# Reshaping a helical minibinder against a DUF6916 protein

Let's begin with a phenylalanine. It sits on a strand of our target, a DUF6916 domain-containing protein from Bacteroidota, and offers its aromatic ring to a helical minibinder of 94 residues.

Here is the target, possibly one domain of the full protein: MDIALLTLNDFDTLINNVFTIRISDEVQLEAELIELTKLNNYSPLERNPFSIVFRTEQKNEYYEQGIFIVVHPEKGDLQLFLSPLGFDDVGMKYEAVFS

And here is the starting binder: DEEEEKEEVKEFENFIMDFVRRALEKVIKRPSKDISPDEINIIRERVKKIKALAQDLVQVISSGDKKKIRKIIKELRKEIMKLKKYLKKIKKKQ

Modelled complex:
Amino acid sequence: MDIALLTLNDFDTLINNVFTIRISDEVQLEAELIELTKLNNYSPLERNPFSIVFRTEQKNEYYEQGIFIVVHPEKGDLQLFLSPLGFDDVGMKYEAVFS
Amino acid sequence: DEEEEKEEVKEFENFIMDFVRRALEKVIKRPSKDISPDEINIIRERVKKIKALAQDLVQVISSGDKKKIRKIIKELRKEIMKLKKYLKKIKKKQ
Repeated sequence: MDIALLTLNDFDTLINNVFTIRISDEVQLEAELIELTKLNNYSPLERNPFSIVFRTEQKNEYYEQGIFIVVHPEKGDLQLFLSPLGFDDVGMKYEAVFS
Repeated sequence: DEEEEKEEVKEFENFIMDFVRRALEKVIKRPSKDISPDEINIIRERVKKIKALAQDLVQVISSGDKKKIRKIIKELRKEIMKLKKYLKKIKKKQ
């Protein structure tokens, strides 16, 4: 899958749906897509920039930022750079930012 | 040979992304003190830009476009340096 072709529209109908995040060959998590945000792009070279937020049900543990596979139901396996944002009442939130 | 090149690209990707990860980790853990809301917002926006460039790098490395890869790495280093400089400036004011 060519990640450069992803847009906010590829995710907006999937808000509150559960995605699989593959941390490694042996470890995967389920995460809910809870937020999509349009961003201001100072450099208008490619797609309109946006961010998405996934939330797991991790209560105490979390993974440091890294490249993980997020399984999109239509687009397949996506290599995303995910960063932890912090816990809420449900679990740890992770952000991907696209420009 | 194609398999070997893919392994080399992946090793390079891992190295760069580890560098980005360490840089962001230092920023996130750094201060728990008197940082203004405006300063926090600047840091957050610069971190978002670094995250976007990191995502762009993941995409471009897999394409094999070496010219584009070098351009993104250059921008990523520039943005990380700007953020480090800004954090030093904030620390000096304290």

Every structure and binding outcome we discuss is a computed estimate, and none has been measured.

That phenylalanine is target F81. The binder's first helix lies near it and the target loop carrying E64 and Q65, while the second runs across strand residues including Q79, E95 and V97. Swaps are always in the binder. We compare each mutant with the reference, meaning the best design so far, and carry its swaps forward only if it improves on that.

## A52E

Relative to the reference, A52E probably binds far worse. Binder A52, on helix 2, rests against target V97, and the mutant has no reliable docked position. A long, charged glutamate presumably fits badly where a methyl group meets a greasy side chain.

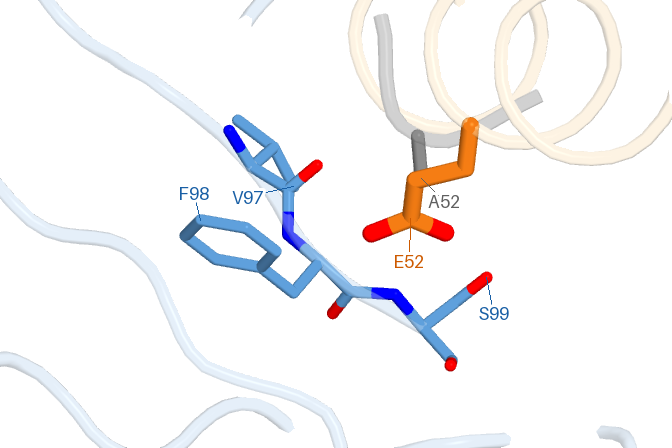
A52E laid onto the earlier design's pose near V97, F98 and S99, with the old side chain gray, the new one orange and target residues blue. Here and below, any dashes link polar atoms that lie close in one sampled model; only those that persist from model to model count as bonds in the text.

## A54V

Following A54V, the binder is predicted to hold the target more strongly. Both alanine and valine at this helix 2 position touch target F81, but valine's extra methyl groups plausibly cover the ring better. Nearby contacts shift too: binder V20 reaches target Q65, while binder L24 leaves F81. This mutant becomes the reference.

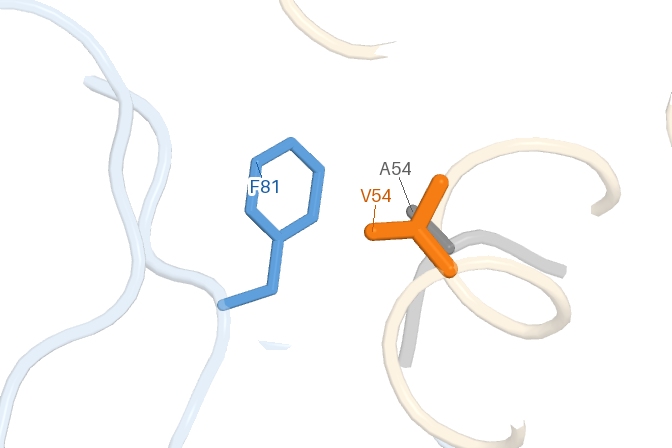
A54V beside target F81.

## V20W

With V20W in place, the binder is expected to roughly match the reference. On helix 1, tryptophan keeps valine's contact with target Q65 and extends to S83. There is evidently room for the ring, but lying against these polar residues seems to earn little. We keep valine.

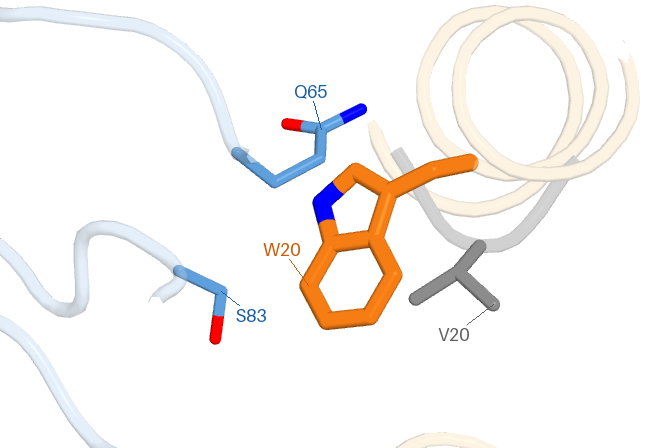
V20W with target Q65 and S83.

## V20T+A52T

If we make V20T+A52T, binding is likely to be much poorer. In the reference, binder V20 touches target Q65, and binder A52 nestles against target V97, F98 and S99. The mutant cannot be placed with confidence. Crowding by a branched threonine at 52 would fit what we saw with glutamate, though V20T may contribute.

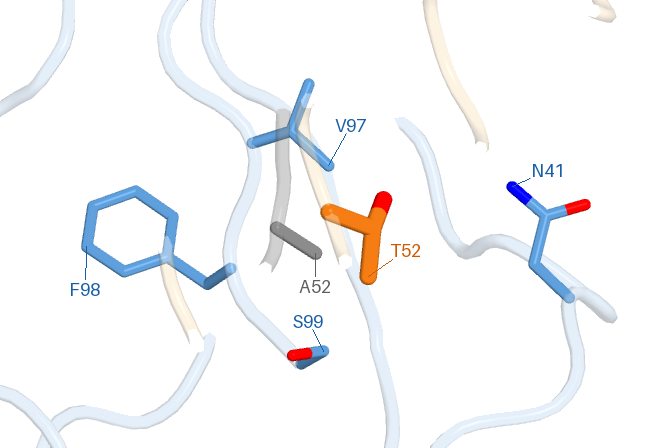
A52T near target N41, V97, F98 and S99.

## K48E+K51A

Against the reference, K48E+K51A probably binds far worse. Both lysines, on helix 2, form salt bridges with target E95 and lean on target V97. No dependable complex emerges for the mutant. One swap removes a positive charge and the other reverses one, so E95 would likely face repulsion, but we cannot apportion the loss.

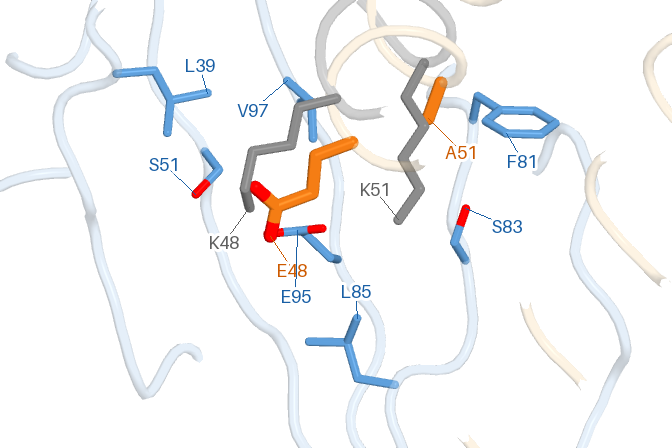
K48E+K51A near target L39, F81, S83, E95 and V97.

## M17V+V54I

After M17V+V54I, predicted binding is about as strong as before. At binder position 17, on helix 1, valine keeps the contact with target F81 and the backbone hydrogen bond to Q65, but loses methionine's reach to G66 and I67. Isoleucine at 54 still meets F81. The swaps may each be harmless or may offset one another, and we keep neither.

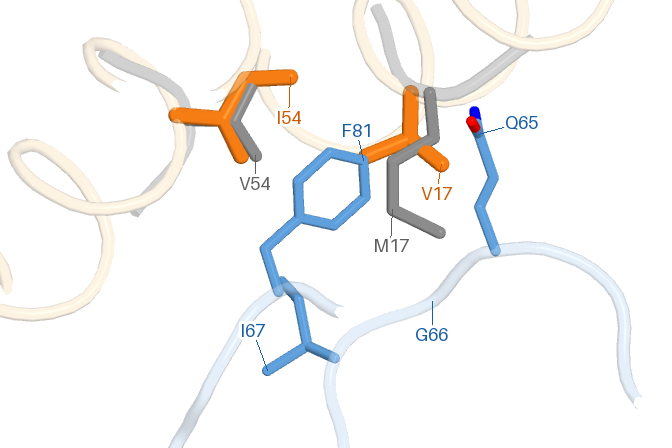
M17V+V54I with target Q65, G66, I67 and F81.

## L24Y+K48R

Carrying L24Y+K48R, the binder roughly matches the reference in the prediction. Binder L24, on helix 1, only grazes target Q65, whereas tyrosine hydrogen-bonds to the backbone of target P84. Arginine at 48 preserves the salt bridge to target E95 and trades contacts with L39 and V97 for a hydrogen bond to S51. With no net gain, the reference stands.

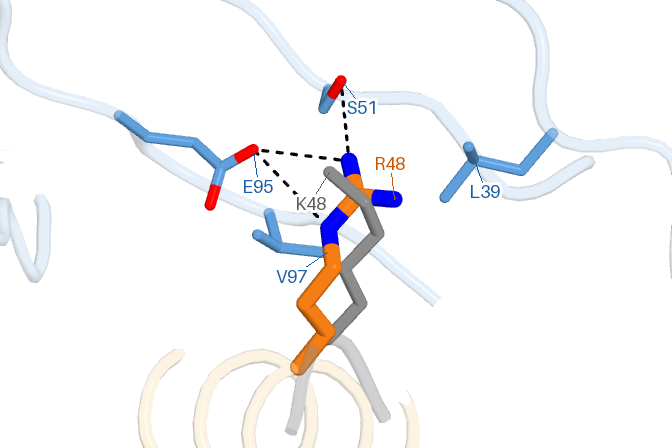
K48R with target L39, S51, E95 and V97.

## E45L+K48P

Make E45L+K48P, and binding is likely to be far poorer. Binder E45 has no lasting target contact, while binder K48 pairs with target E95. The mutant's placement is uncertain. Proline is the natural suspect, since it removes that charge and tends to disrupt helices, though we do not see it alone.

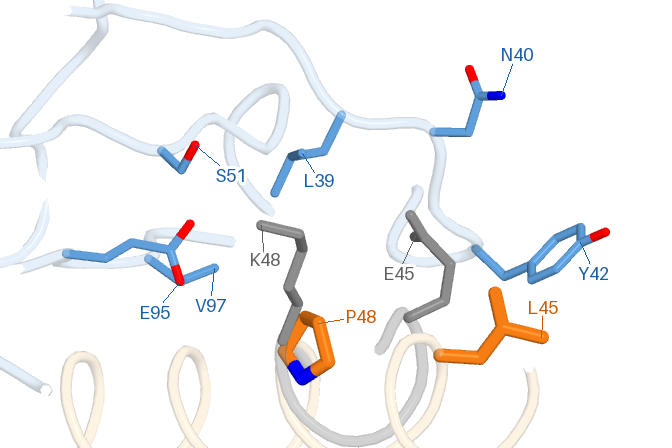
E45L+K48P near target L39, Y42, E95 and V97.

## R21Q+Q55S

Relative to the reference, R21Q+Q55S probably binds much worse. Binder R21 lies along target E64 and Q65. Binder Q55 hydrogen-bonds to the target backbone at Q79 and F81 and touches L80 and F98. We get no trustworthy complex to inspect. Serine may be too short to reach that backbone, and losing a positive charge beside E64 could also hurt.

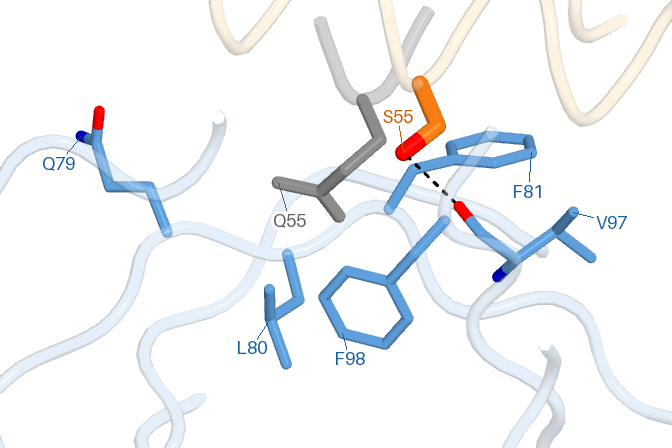
Q55S near target Q79, L80, F81, V97 and F98.

## K48R+A52M

Following K48R+A52M, the binder is predicted to bind more weakly. It does not dock convincingly, so we reason from the reference, where binder K48 pairs with target E95 and binder A52 sits against target V97, F98 and S99. Arginine at 48 is tolerated alongside L24Y, which points toward methionine being too bulky for alanine's spot.

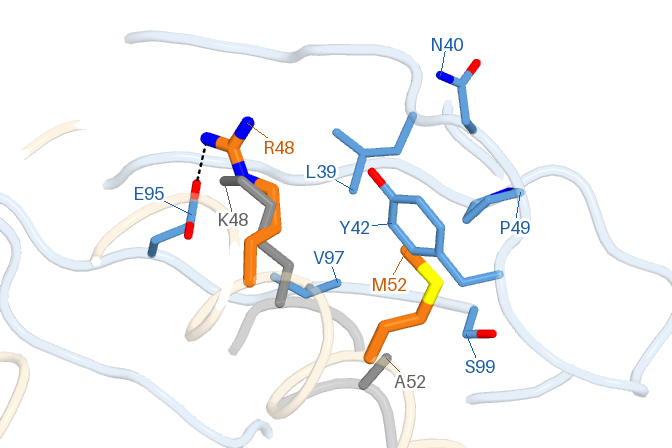
K48R+A52M near target L39, Y42, E95, V97 and S99.

## K51E+A52Y

With K51E+A52Y in place, the binder is expected to fall far short of the reference. Binder K51 normally touches target F81, S83 and V97 and pairs with E95. Again, no clear docking emerges. An acid facing E95 could explain this, as could a large ring forced into the space at binder position 52.

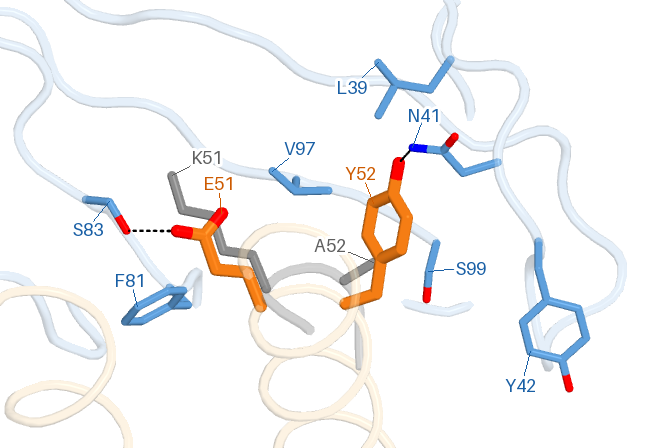
K51E+A52Y near target Y42, F81, S83, V97 and S99.

## V54T

If V54T is made, binding is likely to be much poorer. Binder V54 lies against target F81, and with threonine there the complex is no longer well defined. Notice that these side chains have nearly the same shape, with a hydroxyl replacing a methyl. That suggests the ring needs a nonpolar partner.

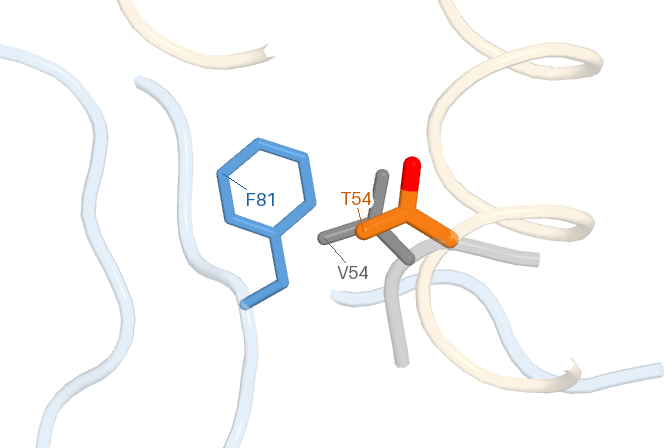
V54T near target F81.

## L24R+K49L

Compared with the reference, L24R+K49L probably binds far better. Where binder L24 only brushes target Q65, arginine hydrogen-bonds to it, forms a salt bridge with E64 and stretches along S83 and P84. On helix 2, binder K49 hardly meets target S43, but leucine settles against P44, and binder L53 now touches target L45.

So we have charge pairing on one flank and hydrophobic contact on the other. Either or both may drive the gain, and both enter the new reference.

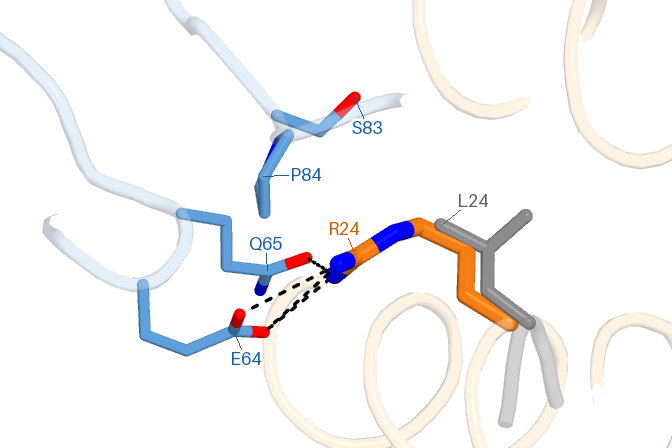
L24R with target E64, Q65, S83 and P84.

## L53V

After L53V, modelled binding is weaker. Binder L53 reaches target L45, whereas valine keeps no steady contact with the target. The shorter side chain apparently cannot span the gap to this hydrophobic loop, so leucine stays.

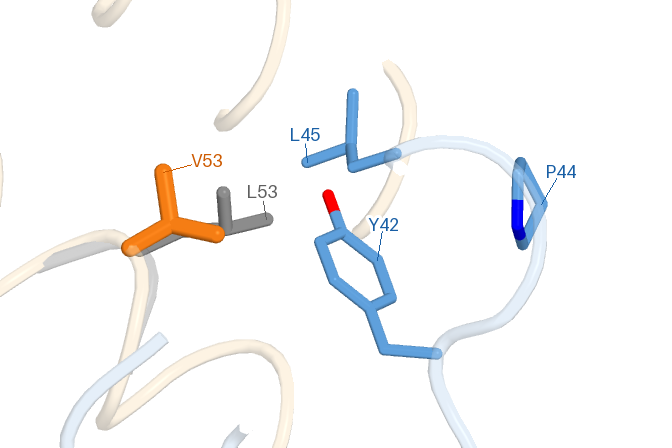
L53V near target Y42, P44 and L45.

## Q55N+Q59E

With Q55N+Q59E in place, the binder is predicted to outperform the reference. Asparagine at 55 keeps glutamine's hydrogen bond to the target backbone at F81 and exchanges the one at Q79 for one at V97. Further along helix 2, binder Q59 engages target D2, I3 and A4. Glutamate instead touches target L5, hydrogen-bonds to the backbone of L6 and forms a salt bridge with R47.

That charge pair and the rearranged backbone bonds are both plausible causes. We carry the two swaps into the reference together.

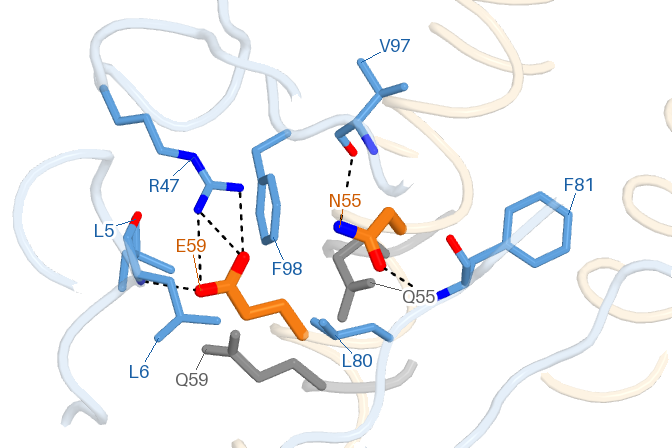
Q55N+Q59E with target L5, L6, R47, F81 and V97.

## E2Y+V54A

Should we make E2Y+V54A, binding is likely to be far poorer. Binder position 2 makes no stable target contact with either side chain. Alanine at 54 still touches target F81, but binder R21 loses its contact with target E64, and binder R24 slips off target S83. Thinner coverage of the ring is the likelier cause, consistent with the gain from A54V.

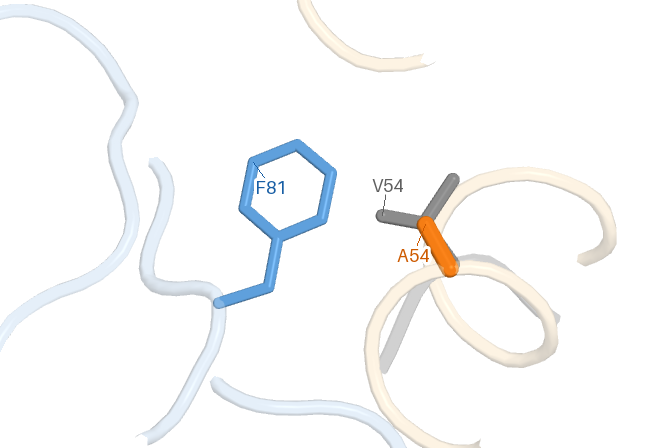
V54A beside target F81.

## E8K+K48R

Relative to the reference, E8K+K48R probably binds about the same. Binder position 8 stays clear of the target. Arginine at 48 again holds target E95, giving up L39 and V97 for a hydrogen bond to S51. Either positive side chain seems to serve, and we leave the reference unchanged.

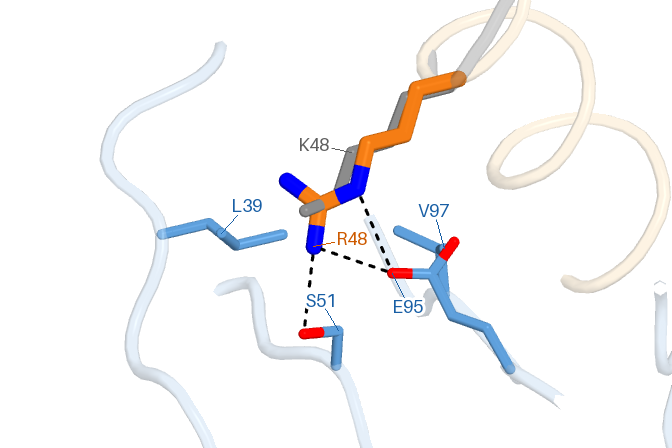
K48R alongside target L39, S51, E95 and V97.

## K48R+V54A

Following K48R+V54A, the binder is expected to bind more weakly. Arginine keeps the salt bridge to target E95, and alanine still meets target F81, but binder R21 and R24 again lose contacts with target E64 and S83, respectively. Since K48R looks neutral in the previous mutant, the smaller side chain at 54 is probably responsible.

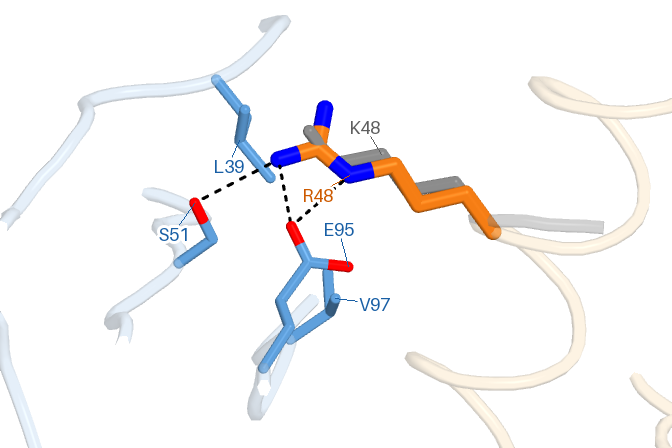
K48R amid target L39, S51, E95 and V97.

## M17W

With M17W in place, the binder is predicted to underperform the reference by a wide margin. Binder M17 touches target I67 and F81, and its backbone hydrogen-bonds to Q65. Tryptophan merely rests against Q65, and binder R21 loses its hold on target E64 and Q65. The rigid ring apparently cannot fit where methionine does, and may displace helix 1.

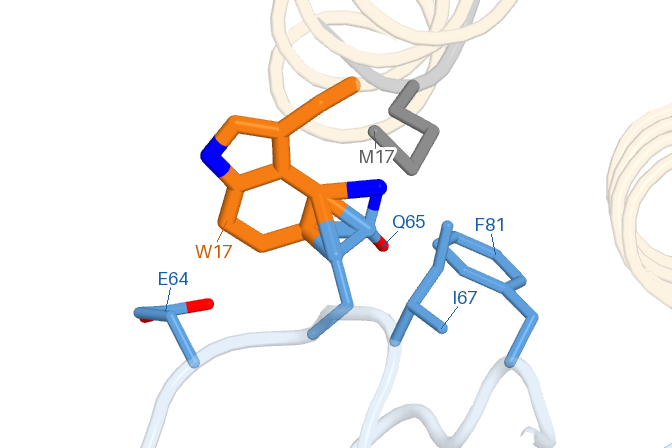
M17W near target E64, Q65, I67 and F81.

## What this target wants

Our best design carries L24R+K49L+A54V+Q55N+Q59E and is predicted to bind far better than the start, with a confidently modelled interface.

Its sequence is: DEEEEKEEVKEFENFIMDFVRRAREKVIKRPSKDISPDEINIIRERVKLIKALVNDLVEVISSGDKKKIRKIIKELRKEIMKLKKYLKKIKKKQ

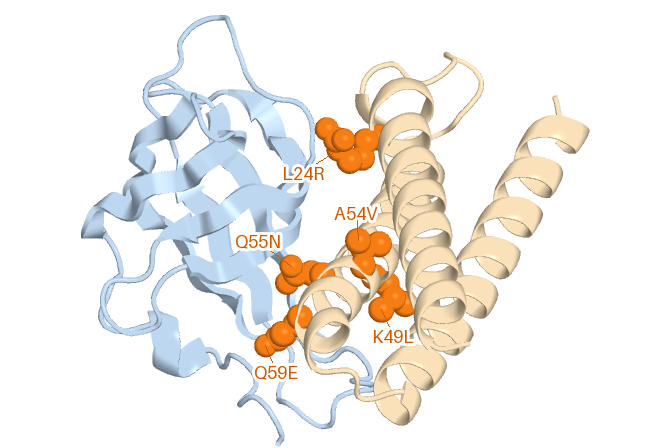
The whole final complex, with the target pale blue, the binder pale orange and side chains that differ from the start as orange spheres.

We come back to target F81, around which the predictions favor moderately sized, nonpolar side chains. Valine suits binder position 54 and methionine suits 17, with isoleucine and valine, respectively, tolerated as a pair. Next to target V97, they favor keeping binder position 52 as small as alanine. Toward the loop bearing target P44 and L45, they favor leucine's reach at binder position 53.

Around that core, the predictions favor complementary charges: lysine or arginine at binder position 48 and lysine at 51 for target E95, arginine at 24 for target E64, and glutamate at 59 for target R47. An amide at binder position 55 bonds to the target's backbone. Remember that R24 arrives with L49, and E59 with N55, so their individual worth remains open.

What the predictions argue against is tryptophan at binder position 17, alanine or threonine at 54, and shortening 53. With less certainty, because the evidence comes mostly from paired swaps, they also discourage bulk at 52, proline at 48, serine at 55 and acids facing target E95.